Researcher: A phenylalanine on a helix sits in the middle of this site, with a strand running alongside. The target is a peptidase from Caudoviricetes, possibly just one domain, and the binder is a nanobody.

Target: MRKLEIESLEELEAIFREKTVDMTDNIREGIEEAMKNKKKTAILFEIFMDGMDTSFEISLASKEWITALENCLKHYGEWEMSDEAIDTYLLIKELKSKKL

Starting binder: EVQLVESGGGLVQAGGSLRLSCAASGFTFRVLEMTWYRQAPGKEREWVAAITSGGRTNYADSVKGRFTISRDNSKNTVYLQMNSLKPEDTAVYYCNVTTDFIDGFHAEYWGQGTQVTVSS

Modelled complex:
Amino acid sequence: MRKLEIESLEELEAIFREKTVDMTDNIREGIEEAMKNKKKTAILFEIFMDGMDTSFEISLASKEWITALENCLKHYGEWEMSDEAIDTYLLIKELKSKKL
Amino acid sequence: EVQLVESGGGLVQAGGSLRLSCAASGFTFRVLEMTWYRQAPGKEREWVAAITSGGRTNYADSVKGRFTISRDNSKNTVYLQMNSLKPEDTAVYYCNVTTDFIDGFHAEYWGQGTQVTVSS
């Protein structure tokens, strides 16, 4: 789970829309961890925002994991990151095999 | 500013009742679900009950028939009516609010908790 310090929700939205390698790695790794621990939700980020006394979490429900990993796979392909693409593909294959 | 304020905890004898409240305010994103969790000393946090924005409820088996979750749409407040309380219900009760976020992600917010103690 990645910890982020931000000044505003606008900043958080911009980080998510940027689609960086670091962001893509954190999403893939967070889903993989949730799969290993047999969770129904992946907790991906803990957010510490200026002016709040408590942190909050960004999460992804298991029904969204295949779609999210497919997006990760697309980005790794565009960046020519073959090892990460293979790892992501294998996670997708594992999730799809459990439906049968 | 996002705020979650739990209240209504206290000390009660076994067989008694308590009503917990969670007042939620300051959310930019749409609230999808409000949930009660509890954590007894030395144990992991346990899911108790949830209510969706549309009013659908769900309960843990250990509390079905004894606890009722409800929502006051006018106050953005969720309640947990706890009846037939047992010593094993002793815990800190936490409110959790789930909102939408961008691209299918959710944001989850936690209250500070309210203590419920059930004496035998």
């Amino acid at each position: 789970m990645r910890k982020l310090e931000i000044e505003s929700l606008e900043e958080l939205e911009a980080i998510f829309r940027e689609k960086t390698v670091d962001m893509t790695d954190n999403i893939r790794e967070g889903i993989e961890e949730a799969m290993k621990n047999k969770k129904k939700t992946a907790i991906l980020f803990e957010i510490f925002m200026d002016g709040m006394d408590t942190s909050f979490e960004i999460s992804l429900a298991s029904k969204e994991w295949i779609t999210a990993l497919e997006n990760c796979l697309k980005h790794y392909g565009e960046w020519e990151m073959s090892d990460e693409a293979i790892d992501t593909y294998l996670l997708i294959k594992e999730l799809k095999s459990k439906k049968l | 500013e996002v705020q979650l304020v739990e209240s209504g905890g206290g000390l009660v004898q076994a067989g008694g009742s308590l009503r917990l409240s969670c007042a939620a305010s300051g959310f930019t994103f749409r609230v999808l679900e409000m949930t009660w969790y509890r954590q007894a000393p030395g144990k992991e946090r346990e899911w108790v009950a949830a209510i969706t924005s549309g009013g659908r409820t769900n309960y843990a088996d250990s509390v079905k028939g004894r606890f009722t979750i409800s929502r006051d749409n006018s106050k953005n407040t969720v309640y947990l009516q706890m009846n037939s309380l047992k010593p094993e219900d002793t815990a800190v009760y936490y409110c959790n609010v789930t909102t939408d976020f961008i691209d299918g992600f959710h944001a989850e917010y936690w209250g500070q908790g309210t203590q419920v103690t059930v004496s035998s």

How do they meet?

Modeller: All structures and outcomes here are computed, and none has been checked by experiment. Numbering each chain sequentially, that phenylalanine is target F16. The binder's CDR3 covers it with F101, I102 and F105, while its D103 forms a salt bridge with target K19. Binder H106 and E108 pair backbone to backbone with target strand residues S59 and E57, and binder Y109 rests on target M52 and F56.

Researcher: Call the best design so far the parent. Would the F101->E + D103->Y + F105->M mutant be predicted to bind more weakly than its parent, or more strongly?

Modeller: Far more weakly, most likely. No reliable pose emerges. Two rings leave the target's hydrophobic patch around F16, one replaced by a charge, and the salt bridge loses its acid. Any of these could be responsible.

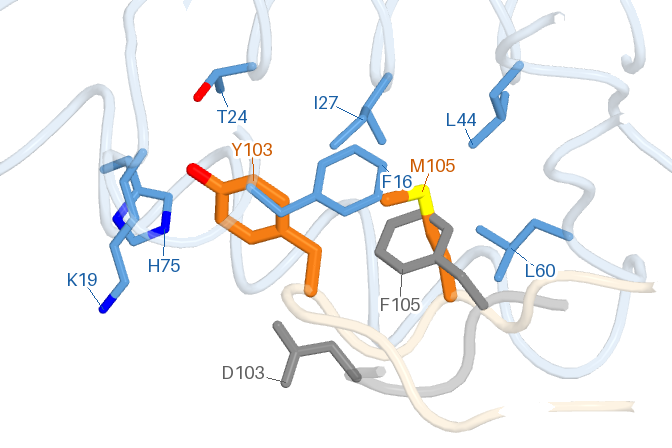
Binder edits F105->M and D103->Y near target F16, K19 and I27, with old side chains gray, new ones orange and target residues blue. The close-ups each come from a single predicted structure, whose polar contacts are dashed; the text goes by what most predictions agree on, which may be fewer bonds.

Researcher: Does F101->Y undermine what the parent does well?

Modeller: Yes, it is predicted to. The ring still lies against target L12, F16 and I58 but leaves E13. Binder F29 and A107 also lose contacts, although W110 gains a hydrogen bond to target E57. The added hydroxyl may fit poorly in this largely nonpolar spot.

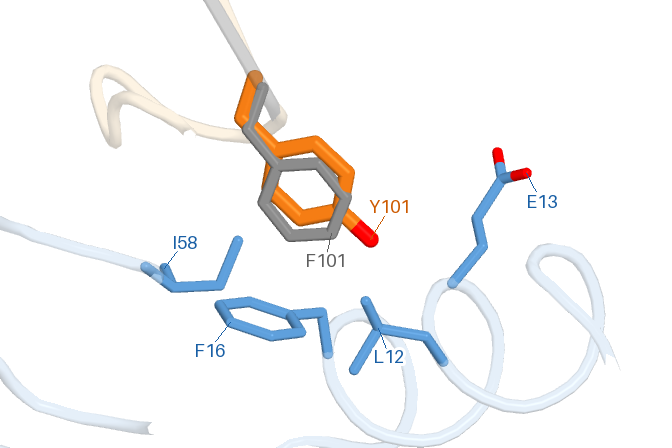
Binder F101->Y beside target L12, E13, F16 and I58.

Researcher: Would E108->Q be expected to raise or lower binding?

Modeller: Raise it, most likely. Binder E108 holds a negative charge close to target E57. Glutamine keeps the backbone pairing and the hydrogen bond to target S59 while presumably relieving that repulsion, and binder W110 now bonds to E57 too. This becomes the parent.

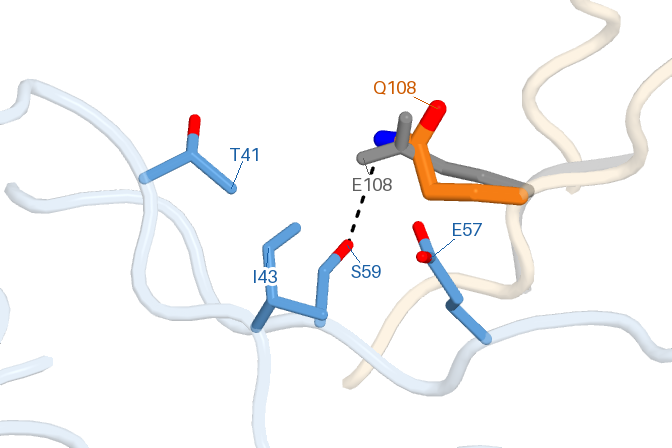
Binder E108->Q beside target E57 and S59.

Researcher: Evaluate H106->Y + A107->N + Y109->V: better binder, worse or equivalent?

Modeller: A much worse binder, by prediction, with no dependable pose. In the parent, H106 pairs with target S59, while A107 and Y109 lie by target F56. A polar amide and the loss of a ring could both spoil that packing, but their effects can't be separated.

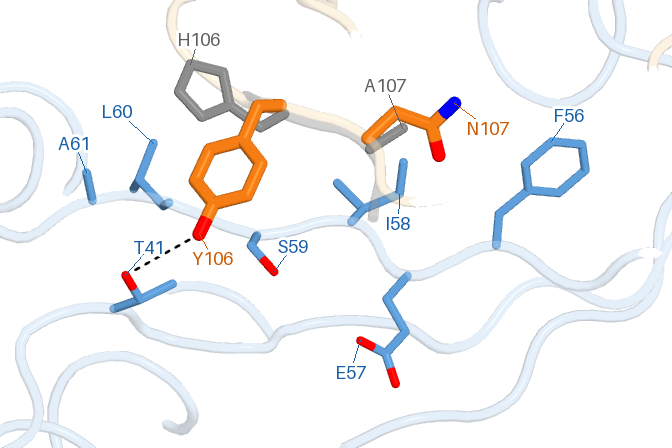
Binder H106->Y and A107->N along target F56 to A61.

Researcher: Is I102->L + G104->S + Y109->T likely to make the binder stickier?

Modeller: No, likely far less sticky. Leucine keeps the contacts with target E13 and F16, and serine meets target E64, which glycine only grazes. Threonine still touches target F56 but no longer reaches M52. The salt bridge and the hydrogen bonds from binder Q108 to S59 and W110 to E57 also go, suggesting a broadly loosened loop.

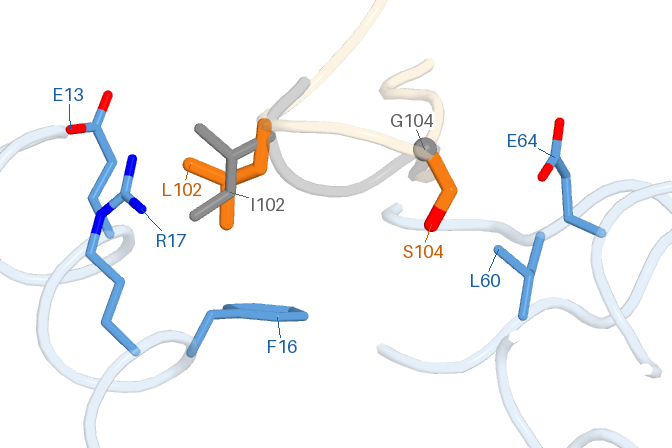
Binder I102->L and G104->S near target E13, F16 and E64.

Researcher: Should F105->I bind more weakly or more strongly?

Modeller: Much more weakly, in the prediction. Binder F105 reaches between helix and strand to target F16, I27, L44, I58 and L60. Isoleucine keeps only F16 and L60. Being hydrophobic is evidently not enough, and the pocket seems to need the ring's length and breadth.

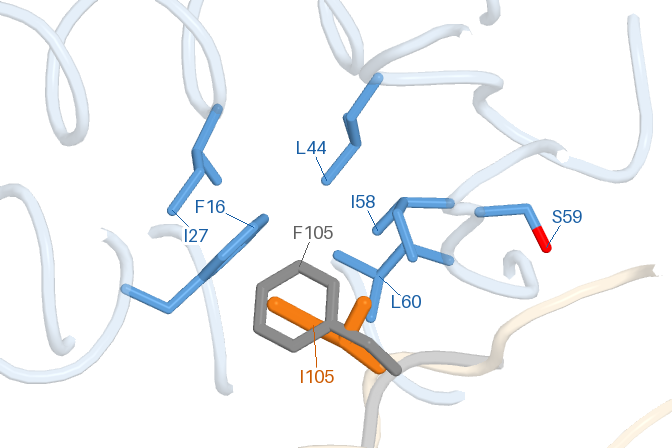
Binder F105->I among target F16, I27, L44, I58 and L60.

Researcher: Does T28->P + F101->L + D103->Q undermine the parent?

Modeller: Yes, predicted binding falls. Proline settles against target L9, which threonine only brushes. But leucine loses target E13 while keeping L12, F16 and I58, and neutral glutamine gives up the salt bridge to K19 without finding another partner. Either loss might contribute.

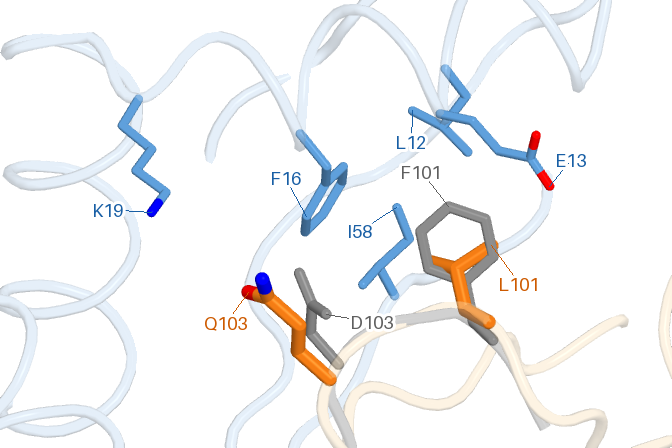
Binder F101->L and D103->Q near target L12, F16 and K19.

Researcher: Would F29->Y + F101->L + G104->P be expected to raise or lower binding?

Modeller: Neither; it would likely stay about the same. Tyrosine remains on target L9, leucine trades target E13 and F16 for F56, and proline nestles against L60 and E64. Binder I102 and Q108 gain contacts, while F105 loses target I27 and the salt bridge disappears. Gains may offset losses, so neither that bridge nor the ring at 101 looks indispensable. The parent stays.

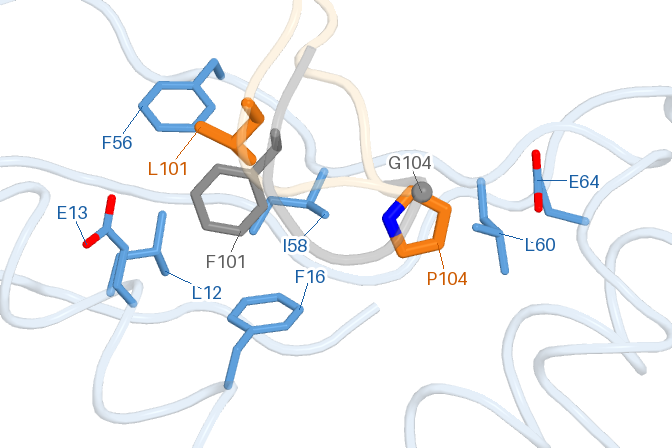
Binder F101->L and G104->P near target L12, F56, L60 and E64.

Researcher: Evaluate F105->L + H106->L + Q108->L.

Modeller: A far worse binder, as modelled. Backbone pairing survives, but the binder shifts and its F101 leaves target E13. Leucine at 105 misses target I27 and L44, echoing isoleucine, and leucine at 108 has no polar group to bond with target S59. An underfilled pocket is plausibly part of the cost.

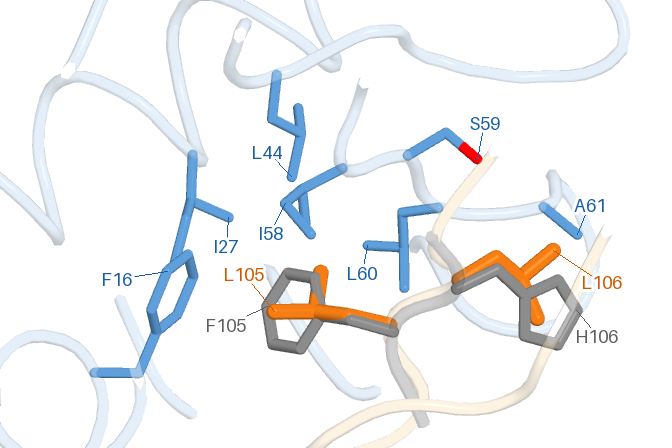
Binder F105->L and H106->L near target F16, I27, L44 and S59.

Researcher: Is A107->W + Q108->E + Y109->D likely to make it stickier?

Modeller: No, likely much less sticky, and no convincing pose is found. Tryptophan may crowd the space alanine occupies by target F56. Glutamate restores the charge beside target E57, and aspartate puts another acid where a ring covers M52 and F56.

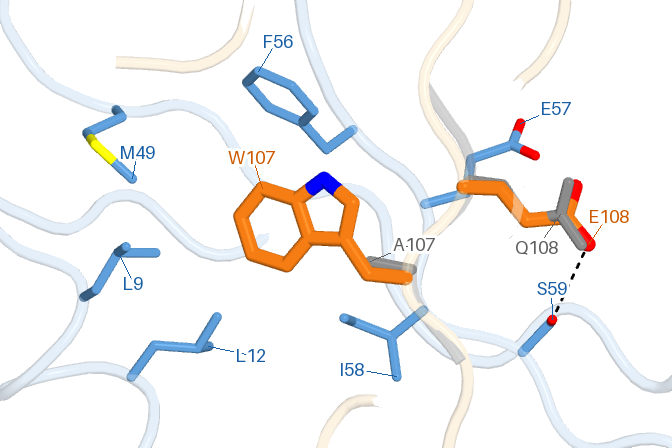
Binder A107->W and Q108->E near target F56, E57 and S59.

Researcher: Would F101->Y + A107->G + Y109->K be expected to bind more weakly or more strongly?

Modeller: Far more weakly, most likely. Tyrosine again leaves target E13, glycine gives up F56, and binder I102 comes off F16. Lysine keeps target F56 and forms hydrogen bonds to T54 and the backbone of S55, but abandons M52. Those polar gains apparently can't repay the lost packing.

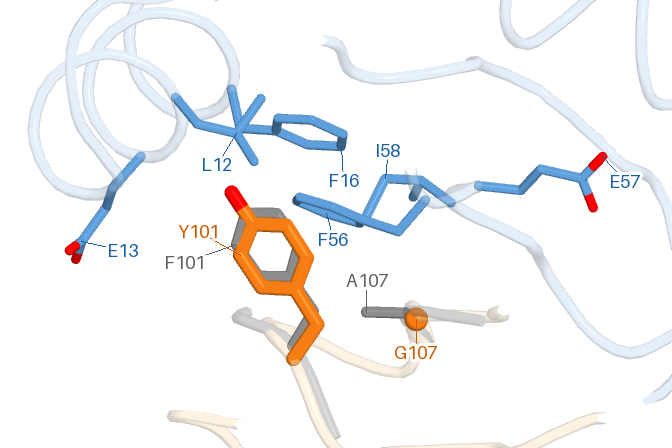
Binder F101->Y and A107->G near target L12, F16, F56 and I58.

Researcher: With Q108 now in place, does F101->Y alone undermine the parent?

Modeller: Yes, the prediction is again weaker. Tyrosine keeps target L12, F16 and I58 without E13, and binder F29 slips off target L9, although Q108 sits closer against S59. Seeing this in both backgrounds strengthens the inference that the hydroxyl is unwelcome.

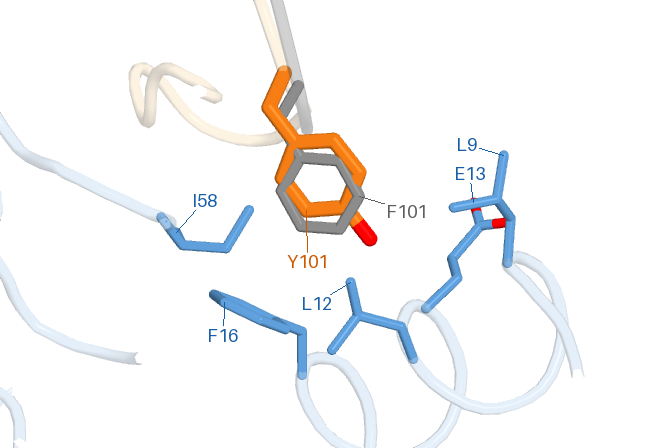
Binder F101->Y near target L9, L12, E13, F16 and I58.

Researcher: Would F29->Y be expected to raise or lower binding?

Modeller: Raise it, most likely. This CDR1 ring keeps its contact with target L9 and adds a hydrogen bond to E13. Here the hydroxyl finds an acceptor, which may explain the gain. Y29 joins Q108 in the parent.

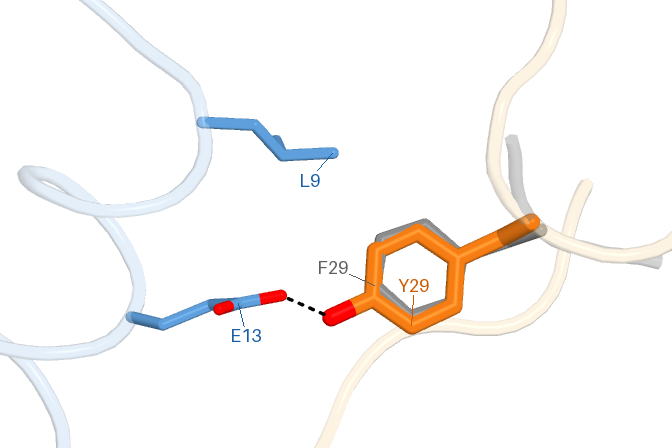
Binder F29->Y beside target L9 and E13.

Researcher: Evaluate Y29->N.

Modeller: Roughly equivalent, by prediction. Asparagine makes no lasting contact with target L9 or E13, and binder T28 also leaves L9, while A107 gains contact with target F56. The contacts don't readily explain the tie, and it cautions against treating tyrosine's hydrogen bond as essential. Y29 stays.

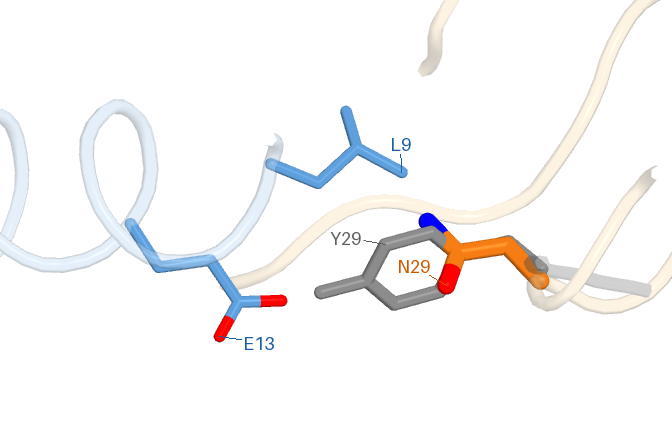
Binder Y29->N beside target L9 and E13.

Researcher: Is M34->R + H106->N + A107->L likely to make it stickier?

Modeller: Yes, likely stickier. Neither side chain at 34 has a stable contact with the target, and asparagine preserves histidine's backbone bond to target S59. Leucine lies against target F56 and I58, which alanine only skims in this parent, while binder F101 cedes I58. Better filling at 107 is a plausible cause, though it isn't isolated. All three edits carry forward.

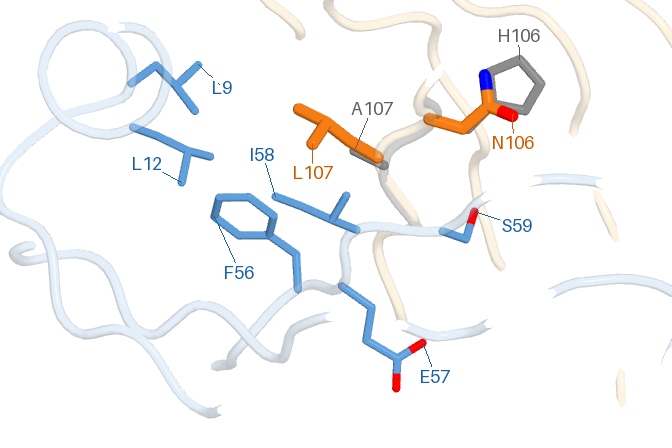
Binder A107->L and H106->N near target F56, I58 and S59.

Researcher: Would V31->I + T98->I + Q108->E be predicted to bind more weakly or more strongly?

Modeller: More weakly, most likely. Binder positions 31 and 98 have no persistent target contact before or after. Glutamate keeps the backbone pairing but again brings like charge near target E57, and loses S59. Binder W110 loses its bond to E57, and T28 leaves target L9. Repulsion is the likeliest reason, given the earlier single edit at 108.

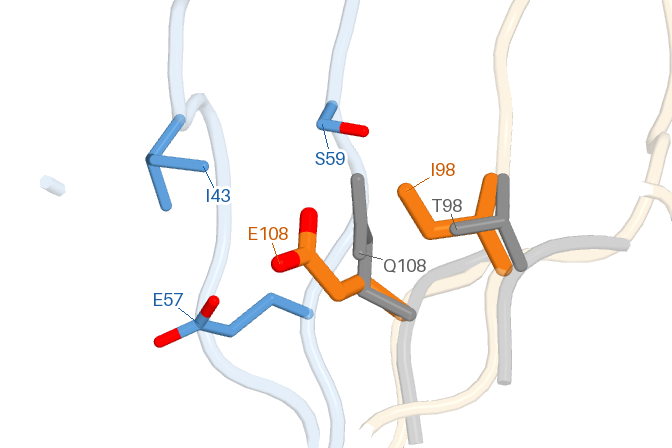
Binder Q108->E and T98->I, with target I43, E57 and S59.

Researcher: Which design comes out best overall?

Modeller: The one carrying F29->Y + M34->R + H106->N + A107->L + E108->Q. Its interface is confidently modelled, and it is predicted to bind far better than the start.

Final binder: EVQLVESGGGLVQAGGSLRLSCAASGFTYRVLERTWYRQAPGKEREWVAAITSGGRTNYADSVKGRFTISRDNSKNTVYLQMNSLKPEDTAVYYCNVTTDFIDGFNLQYWGQGTQVTVSS

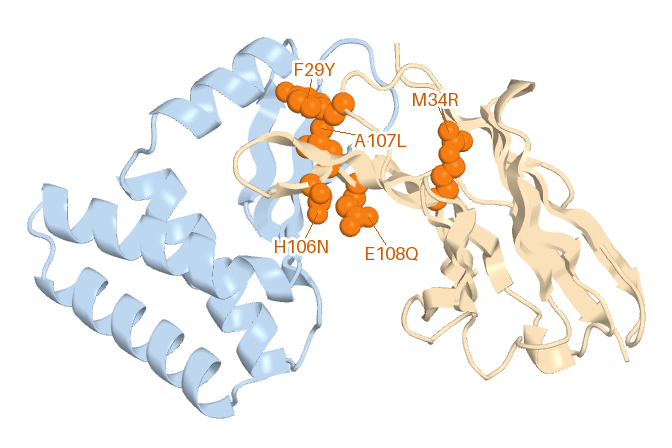
The final complex, with the target pale blue, the binder pale orange and side chains that differ from the start as orange spheres.

Researcher: So what does this target want from a binder?

Modeller: The predictions favor hydrophobic packing between its helices and strand, beside a paired backbone. The clearest preference is phenylalanine at binder 105, reaching target I27 and L44 next to F16; smaller aliphatic side chains fall short. At 101, phenylalanine beats tyrosine, with leucine tolerated in one combination, and I102 helps cover target F16.

Along the strand, they favor backbone bonds from binder 106 and 108, with neutral, polar glutamine at 108. Leucine at 107 and tyrosine at 109 cover target F56, I58 and M52. Every mutant replacing Y109 fares far worse, though always alongside other edits. At the rim, tyrosine at 29 improves on phenylalanine, yet asparagine does about as well, and the salt bridge from binder D103 to target K19 appears negotiable.

Above all, the predictions argue against shrinking F105, adding a hydroxyl at 101, or placing an acid beside target E57.